The target was an ArsR family transcriptional regulator from Eubacteriales.

Target sequence: MNNLLLDTNTTQKVRKYIPKKEVLSGLADFFSIFSDATRMKIISALTITEMCVTDISEILGINQTTVSHQLKIMRQAGVVGFRREGKILFYFVTSPIVENVMLNGVVYLGY

Starting antibody Fv, numbered sequentially along each chain: VH: QVQLVQSGAEVKKPGASVKVSCKASGYTSTVYIMNWVRQAPGQGLEWMGLIFSNGAGTNYAQKLQGRVTMTTDTSTSTAYMELRSLRSDDTAVYYCARLELNPLDLYWGQGTLVTVSS VL: DIQMTQSPSSLSASVGDRVTITCKASQNVNKKLGWYQQKPGKAPKRLIYSASSLQSGVPSRFSGSGSGTEFTLTISNLQPEDFATYYCQQLASFPHTFGQGTKLEIK

Modelled complex:
Amino acid sequence: MNNLLLDTNTTQKVRKYIPKKEVLSGLADFFSIFSDATRMKIISALTITEMCVTDISEILGINQTTVSHQLKIMRQAGVVGFRREGKILFYFVTSPIVENVMLNGVVYLGY
Amino acid sequence: QVQLVQSGAEVKKPGASVKVSCKASGYTSTVYIMNWVRQAPGQGLEWMGLIFSNGAGTNYAQKLQGRVTMTTDTSTSTAYMELRSLRSDDTAVYYCARLELNPLDLYWGQGTLVTVSS
Amino acid sequence: DIQMTQSPSSLSASVGDRVTITCKASQNVNKKLGWYQQKPGKAPKRLIYSASSLQSGVPSRFSGSGSGTEFTLTISNLQPEDFATYYCQQLASFPHTFGQGTKLEIK
């Protein structure tokens, strides 16, 4: 007795092609970076040019503690990196994929 | 503020290709979406496709798939649209339209007339 | 493809009039709709994005409304510079189709 609306063949395809838990968790963690307006504001600035915390803070009007905290979250996720020049850290977006995610969002929203 | 200058008018024979350029000047961001839109004489607007500023994301209208290529050259602030295997019904004014995200607005080139005639 | 049908195809009006142009989508496009103005020999100009959001620098006599499948561009207190062709465009799915246009002529 089959109570599914889907036939057996389709049910098996769905079960077979759902990504593994590890992949789903990695995707969820990655996309969570883009779910915060403050992080999106910082990412937008960093896609234009690399910047230190002080410059990000002054240009965006976000206090330095908040900027540092958000950069730490994004760095731990691999979305931003930094290079050291003396005592100053210059942050940058690590991959053009990050920009593509943002721009696909813009397309989806229909702007 | 942002100004887009397109390449000049072209006359082509059926079967040829055309490549239209769209160069940005003035104050511009490096993150934008470039649209291409065409308009046949006396007709309405037809969306052709778009490309992301980094050159990595493209979406083309299905009817043009296989004949159109859009590219960007970041070093020269220039976007390109190439249309191959031209037909007489490809005769149109071709526009680039650049979406800036701040201010959120769409900036247009002056248009490039491409005439395809035997 | 989502078809966009504008009404009317053409329209005559006098300076000072209030006119309404409608746009109907063959499928739900939510609020992902733009309105454009084009004068002869010129590139189009976007007036409205997201169905009702006015572009910077566009006079407040222009307004947009609607959601889903039916949308309206309203022009109040028509000025001489408003006589042009108007297009809607859906941005909900590729290809981002335009309506066929509405030509607004001086009476």

All structures were modelled rather than measured, so every effect on binding is a prediction.

## Variant 1: VH V31I/A56H

VH Val31, in CDR-H1, packed against target Thr47, Glu99 and Leu103, while VH Ala56, in CDR-H2, only grazed Asn100. Under V31I/A56H, predicted binding was better than for the starting design, and the variant became the running best. VH Ile31 kept Leu103 but exchanged its other partners for Met102, and VH His56 remained peripheral. The more hydrophobic contact may have helped, but neither mutation was tested alone.

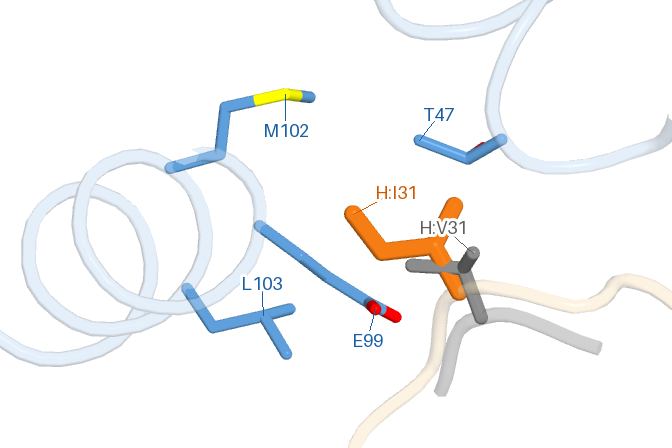
VH V31I is shown with target Thr47, Glu99, Met102 and Leu103, with the old side chain gray, the new one orange and the target residues blue. Each close-up shows one of several predicted models, with close polar atoms joined by dashes; the text goes by what most predictions agree on, which may be fewer bonds.

## Variant 2: VH S53I

VH Ser53, in CDR-H2, formed a hydrogen bond to target Glu99. Compared with the running best, S53I produced looser predicted binding and was discarded. VH Ile53 made no stable contact with the target. The mutation removed a hydroxyl and added branched bulk, which the site probably accommodated poorly.

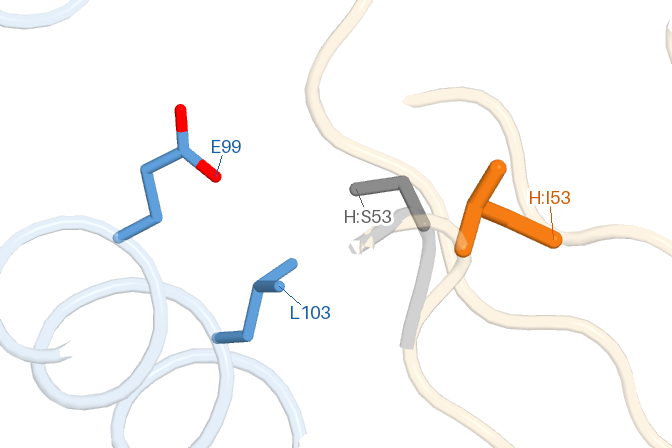
VH S53I is shown with target Glu99 and Leu103.

## Variant 3: VH F52H/S53D/N54Y, VL K32G

In CDR-H2, VH Phe52 lay against target Asn100, Leu103, Asn104 and Val107, while VH Ser53 and Asn54 hydrogen-bonded to Glu99 and Asn100, respectively. VL Lys32, in CDR-L1, bonded to the backbone of target Tyr108 and rested on Leu109 and Gly110. Next to the running best, this variant was predicted to bind far worse and was rejected. The complex could not be modelled reliably, so its contacts were unknown. Altering the helix and tail contacts together may have removed too much support.

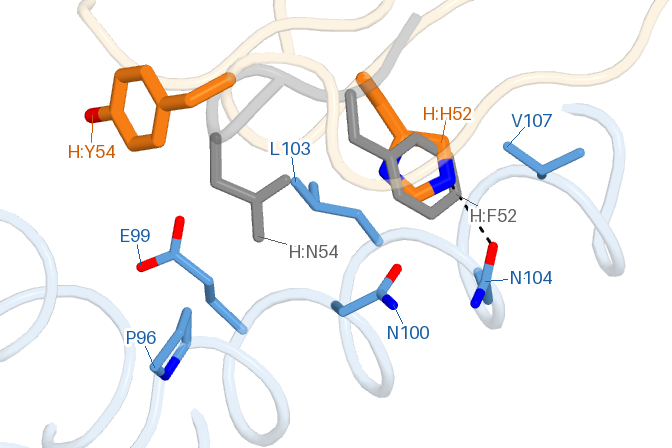
VH F52H and N54Y are shown with target Pro96, Glu99, Asn100, Leu103, Asn104 and Val107.

## Variant 4: VH T30I/F52M/L104W

VH Thr30 touched target Ile48, VH Phe52 covered the helix from Asn100 to Val107, and VH Leu104, in CDR-H3, met Tyr111. The prediction flagged a large affinity loss, leaving the running best unchanged. Again, no dependable binding geometry emerged. Flexible methionine may have been a poor substitute for a flat ring, or tryptophan may have crowded the tail, but these effects could not be separated.

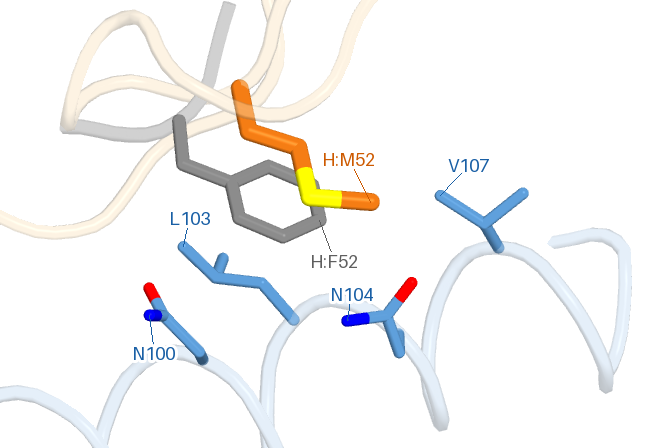
VH F52M is shown with target Asn100, Leu103, Asn104 and Val107.

## Variant 5: VH I31V/L104K, VL S50Q/L91K

VH Ile31 contacted target Met102 and Leu103. At the target's tail, VH Leu104 packed against Tyr111, VL Ser50 (CDR-L2) brushed it, and VL Leu91 (CDR-L3) touched Gly110. The variant improved predicted binding relative to the running best, and all four mutations were carried forward.

VL Gln50 and Lys91 hydrogen-bonded to the backbones of target Leu109 and Tyr111, respectively, and both packed against Tyr111. VH Val31 recovered its original contacts, while VH Lys104 had no steady partner. Elsewhere, VH Leu101 shifted from target Val106 to Met102, VH Pro103 gained Val106 and Tyr111, and VH Ser53 lost its bond to Glu99. The gain plausibly came from long polar side chains reaching the tail's backbone, which has no helix to satisfy its hydrogen bonds.

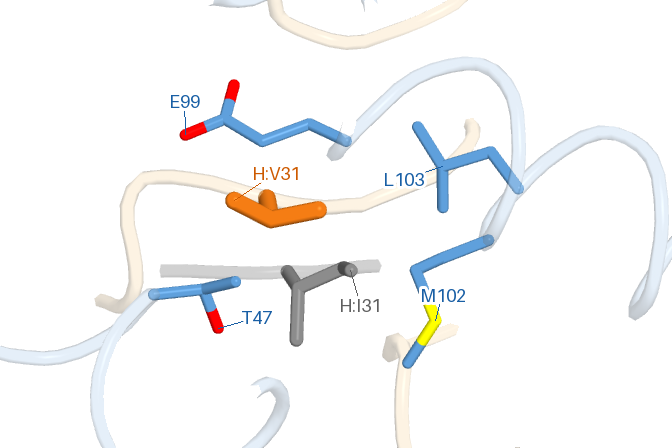
VH I31V is shown with target Thr47, Glu99, Met102 and Leu103.

## Variant 6: VH Y32V/F52Y/S53N

VH Tyr32 and Ser53 now only skimmed target Leu103, while VH Phe52 retained its broad helix contact. Under these mutations, predicted binding was far worse, and none was retained. VH Tyr52 preserved the packing and added a hydrogen bond to target Asn104. However, VH Val32 remained marginal, VH Asn53 had no steady contact, and CDR-H3 lost its packing against Met102 and Val106. Shrinking position 32 or enlarging position 53 may have disturbed the loops.

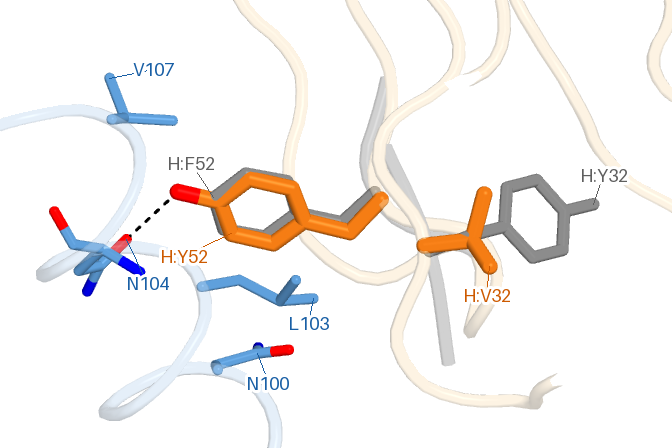
VH F52Y and Y32V are shown with target Asn100, Leu103, Asn104 and Val107.

## Variant 7: VH F52N, VL K32N/Q50S

VH Phe52 covered target Leu103 and its neighbours, while VL Lys32 and Gln50 bonded to the backbones of Tyr108 and Leu109. Compared with the running best, the three mutations produced far looser predicted binding and were dropped. The model gave no trustworthy arrangement of the complex. All three replacements were smaller, and probably sacrificed both hydrophobic coverage of the helix and reach to the tail.

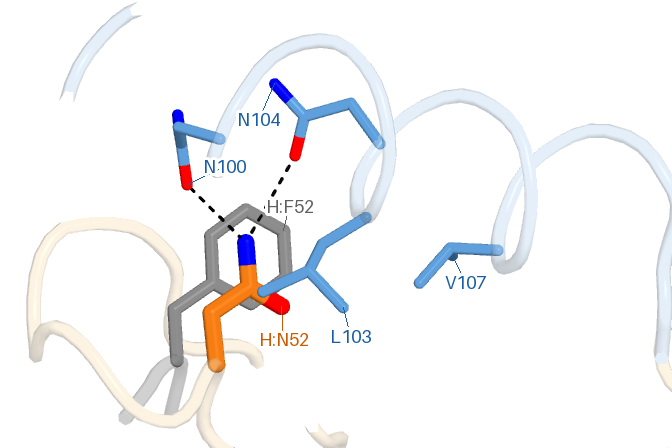
VH F52N is shown with target Asn100, Leu103, Asn104 and Val107.

## Variant 8: VL Q50S

VL Gln50 hydrogen-bonded to the backbone of target Leu109 and lay against Tyr111. Next to the running best, the Q50S variant was predicted to bind worse, so glutamine stayed. VL Ser50 lost the bond and scarcely reached Tyr111, while VH Leu101 and Pro103 lost target Met102 and Val106, respectively. Serine was apparently too short, and this isolated reversion suggested that glutamine had contributed to the gain in variant 5.

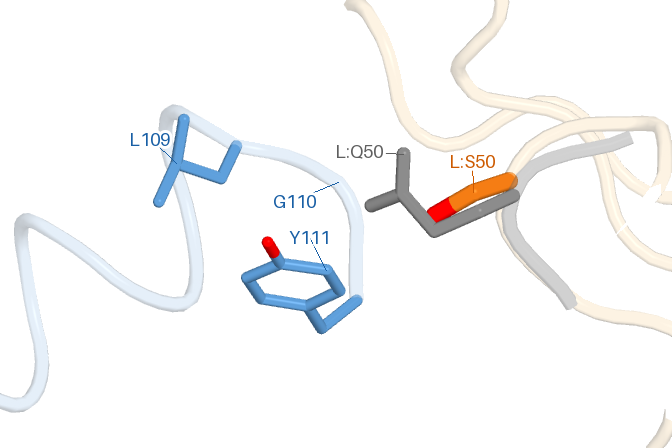
VL Q50S is shown with target Leu109, Gly110 and Tyr111.

## Variant 9: VL K91R

VL Lys91 packed against target Gly110 and Tyr111 and bonded to the latter's backbone. The prediction indicated little or no change in affinity, and lysine was kept. VL Arg91 reproduced the same contacts, suggesting that either long, positively charged hydrogen-bond donor could serve here.

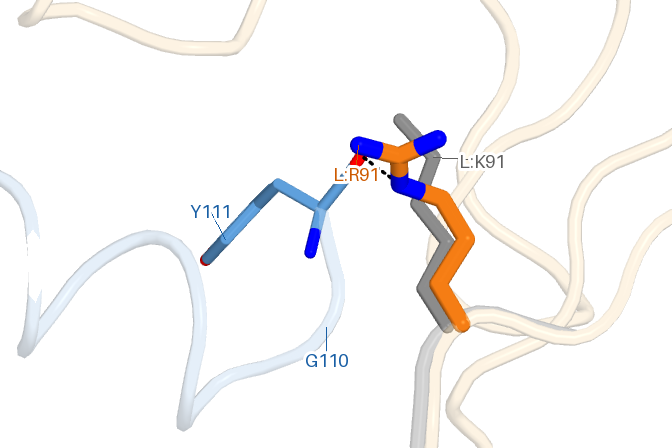
VL K91R is shown with target Gly110 and Tyr111.

## Variant 10: VH Y32F/L101D

VH Tyr32 lightly touched target Leu103, and VH Leu101, in CDR-H3, packed against Ser44 and Met102. The pair reduced predicted binding relative to the running best and was set aside. VH Phe32 remained marginal, whereas VH Asp101 lost Met102 and only grazed Ser44 and Thr47. Replacing hydrophobic packing with a carboxylate was the likelier cause, although a role for the missing tyrosine hydroxyl could not be excluded.

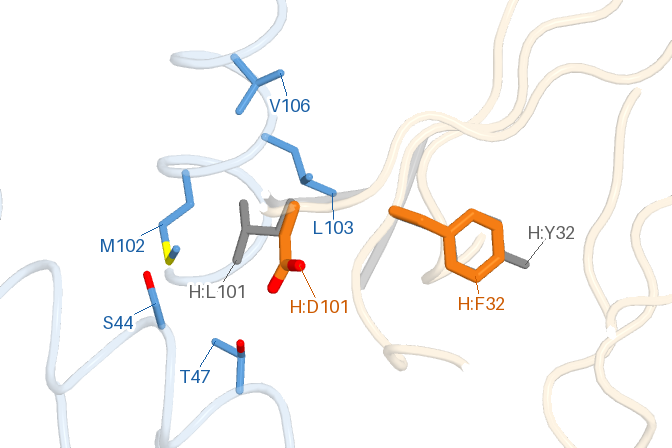
VH L101D and Y32F are shown with target Ser44, Thr47, Met102, Leu103 and Val106.

## Variant 11: VH V31F/P103F, VL K32E

VH Val31 contacted target Thr47, Glu99 and Leu103, VH Pro103 contacted Val106 and Tyr111, and VL Lys32 bonded to the Tyr108 backbone. Under these mutations, predicted binding was far worse, and the running best stood. VH Phe31 added target Met102 and VH Phe103 added Leu103, but VH Leu101 moved from Met102 to Ile48. VL Glu32 kept its packing but lost the hydrogen bond, as expected of a carboxylate unable to donate to a backbone carbonyl. That loss, or rearrangement around the new rings, may have outweighed the extra packing.

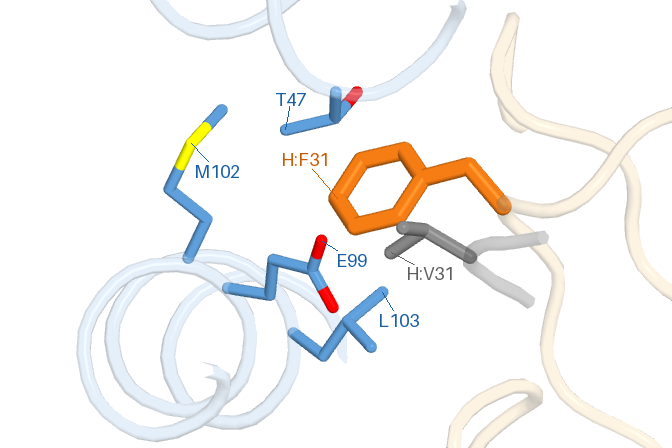
VH V31F is shown with target Thr47, Glu99, Met102 and Leu103.

## Variant 12: VH N54S

VH Asn54 formed a hydrogen bond to target Asn100. Compared with the running best, N54S produced tighter predicted binding and was adopted. VH Ser54 made a bond to the same partner, so the contacts did not explain the gain. The smaller side chain may simply have fitted with less strain.

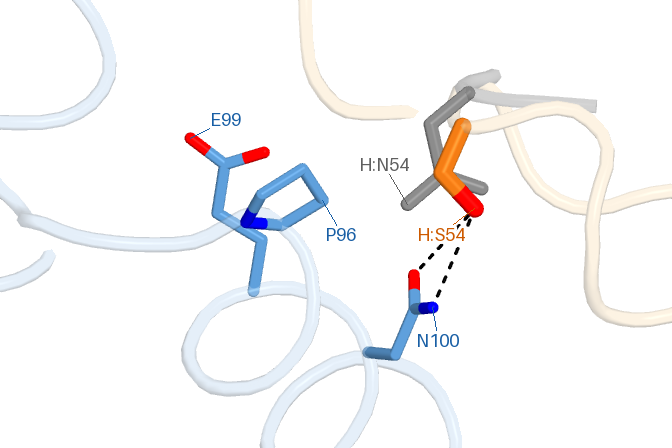
VH N54S is shown with target Pro96, Glu99 and Asn100.

## Variant 13: VH I33M/F52L/L99M, VL Y49N

VH Ile33 packed against target Leu103 and Val106 beside the patch covered by VH Phe52, while VH Leu99 and the framework residue VL Tyr49 contacted Tyr111. Next to the running best, this variant was predicted to bind far worse and was rejected. VH Leu52 retained only target Leu103, and VH Met33 traded Leu103 for Val107. VH Met99 and VL Asn49 still reached Tyr111, but VL Lys91 no longer packed against it, and VH Pro103 lost Val106. The reduced coverage suggested that hydrophobicity at position 52 could not replace a broad ring, though four mutations were involved.

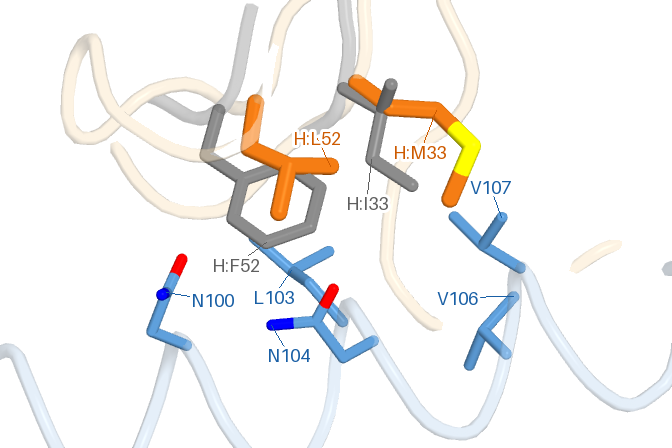
VH F52L and I33M are shown with target Asn100, Leu103, Asn104, Val106 and Val107.

## Variant 14: VH S53M

VH Ser53 made only glancing contact with target Leu103. The prediction flagged a large affinity loss for S53M, and serine was retained. VH Met53 found no stable partner, while VH Phe52 lost target Asn100 and VH Pro103 lost Val106. Because the Glu99 hydrogen bond was already absent, serine probably mattered for its small size, consistent with the losses in every variant that enlarged it.

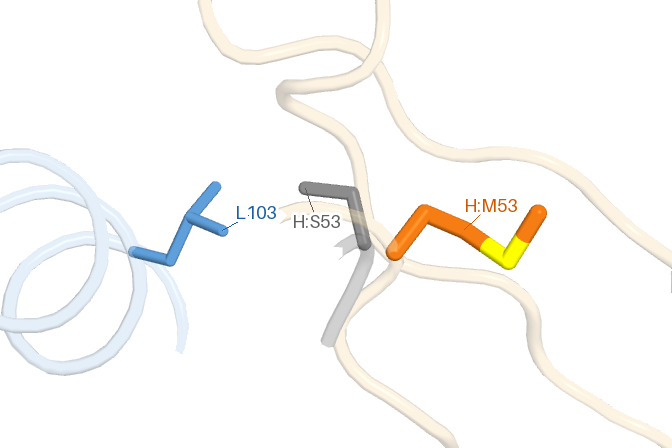
VH S53M is shown with target Leu103.

## Variant 15: VH T28I/F52Y/D105F

VH Thr28 (CDR-H1) and Asp105 (CDR-H3) had no steady target contacts, whereas VH Phe52 packed against Asn100, Leu103, Asn104 and Val107. The combination improved predicted binding and became the running best. VH Ile28 reached target Ile48, VH Tyr52 kept the ring's contacts and hydrogen-bonded to Asn104, and VH Phe105 stayed off the target. Either new interaction could have helped. Since F52Y had also appeared in variant 6, the loss there more likely arose from its accompanying mutations.

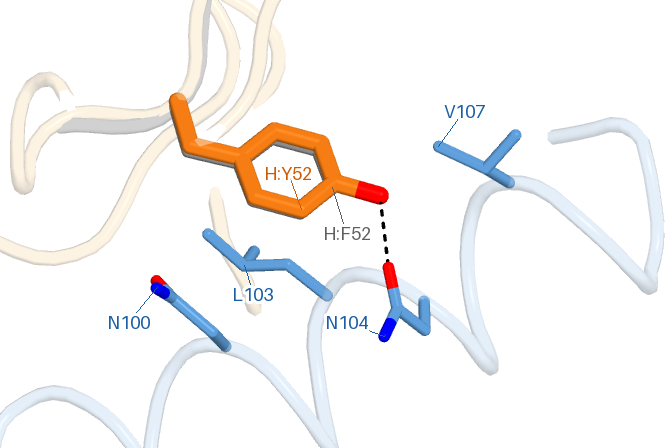
VH F52Y is shown with target Asn100, Leu103, Asn104 and Val107.

## The final design

Variant 15 was the overall best, with a confidently modelled interface and far better predicted binding than the starting design. It carried VH T28I/F52Y/N54S/A56H/L104K/D105F and VL S50Q/L91K.

Final sequence: VH: QVQLVQSGAEVKKPGASVKVSCKASGYISTVYIMNWVRQAPGQGLEWMGLIYSSGHGTNYAQKLQGRVTMTTDTSTSTAYMELRSLRSDDTAVYYCARLELNPKFLYWGQGTLVTVSS VL: DIQMTQSPSSLSASVGDRVTITCKASQNVNKKLGWYQQKPGKAPKRLIYQASSLQSGVPSRFSGSGSGTEFTLTISNLQPEDFATYYCQQKASFPHTFGQGTKLEIK

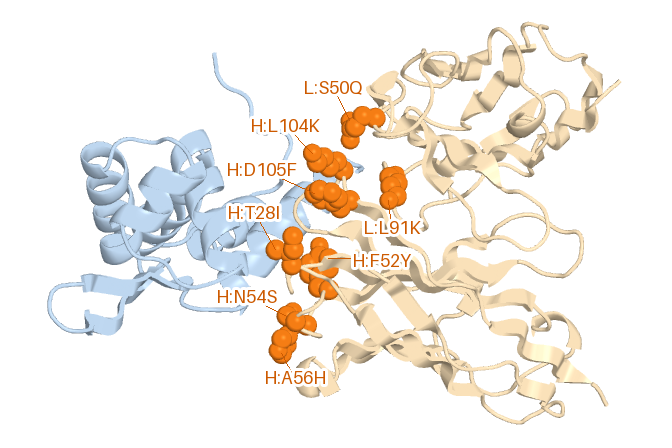
The final complex is shown with the target pale blue, the binder pale orange and the side chains that differ from the start as orange spheres.

On the target's helical face, the predictions favored an aromatic ring at VH 52 spanning Asn100 to Val107, with tyrosine also able to bond to Asn104. Beside it, they favored small serines at VH 53 and 54, the latter bonding to Asn100. Aliphatic side chains at VH 28, 31, 33 and 101 covered target Thr47, Ile48, Met102, Leu103 and Val106, while VL Phe94 met Val107.

At the tail, from target Tyr108 to Tyr111, the predictions favored long hydrogen-bond donors directed at the backbone: VL Lys32, VL Gln50, and lysine or arginine at VL 91. VH Leu99, VH Pro103 and VL Tyr49 completed the packing around Tyr111.

The clearest changes to avoid were enlarging VH Ser53 and shortening VL Gln50, each of which weakened predicted binding on its own. Replacing VH 52 with anything but phenylalanine or tyrosine, placing aspartate at VH 101, and shortening or reversing the charge of VL Lys32 were also disfavored, although these were tested only alongside other mutations.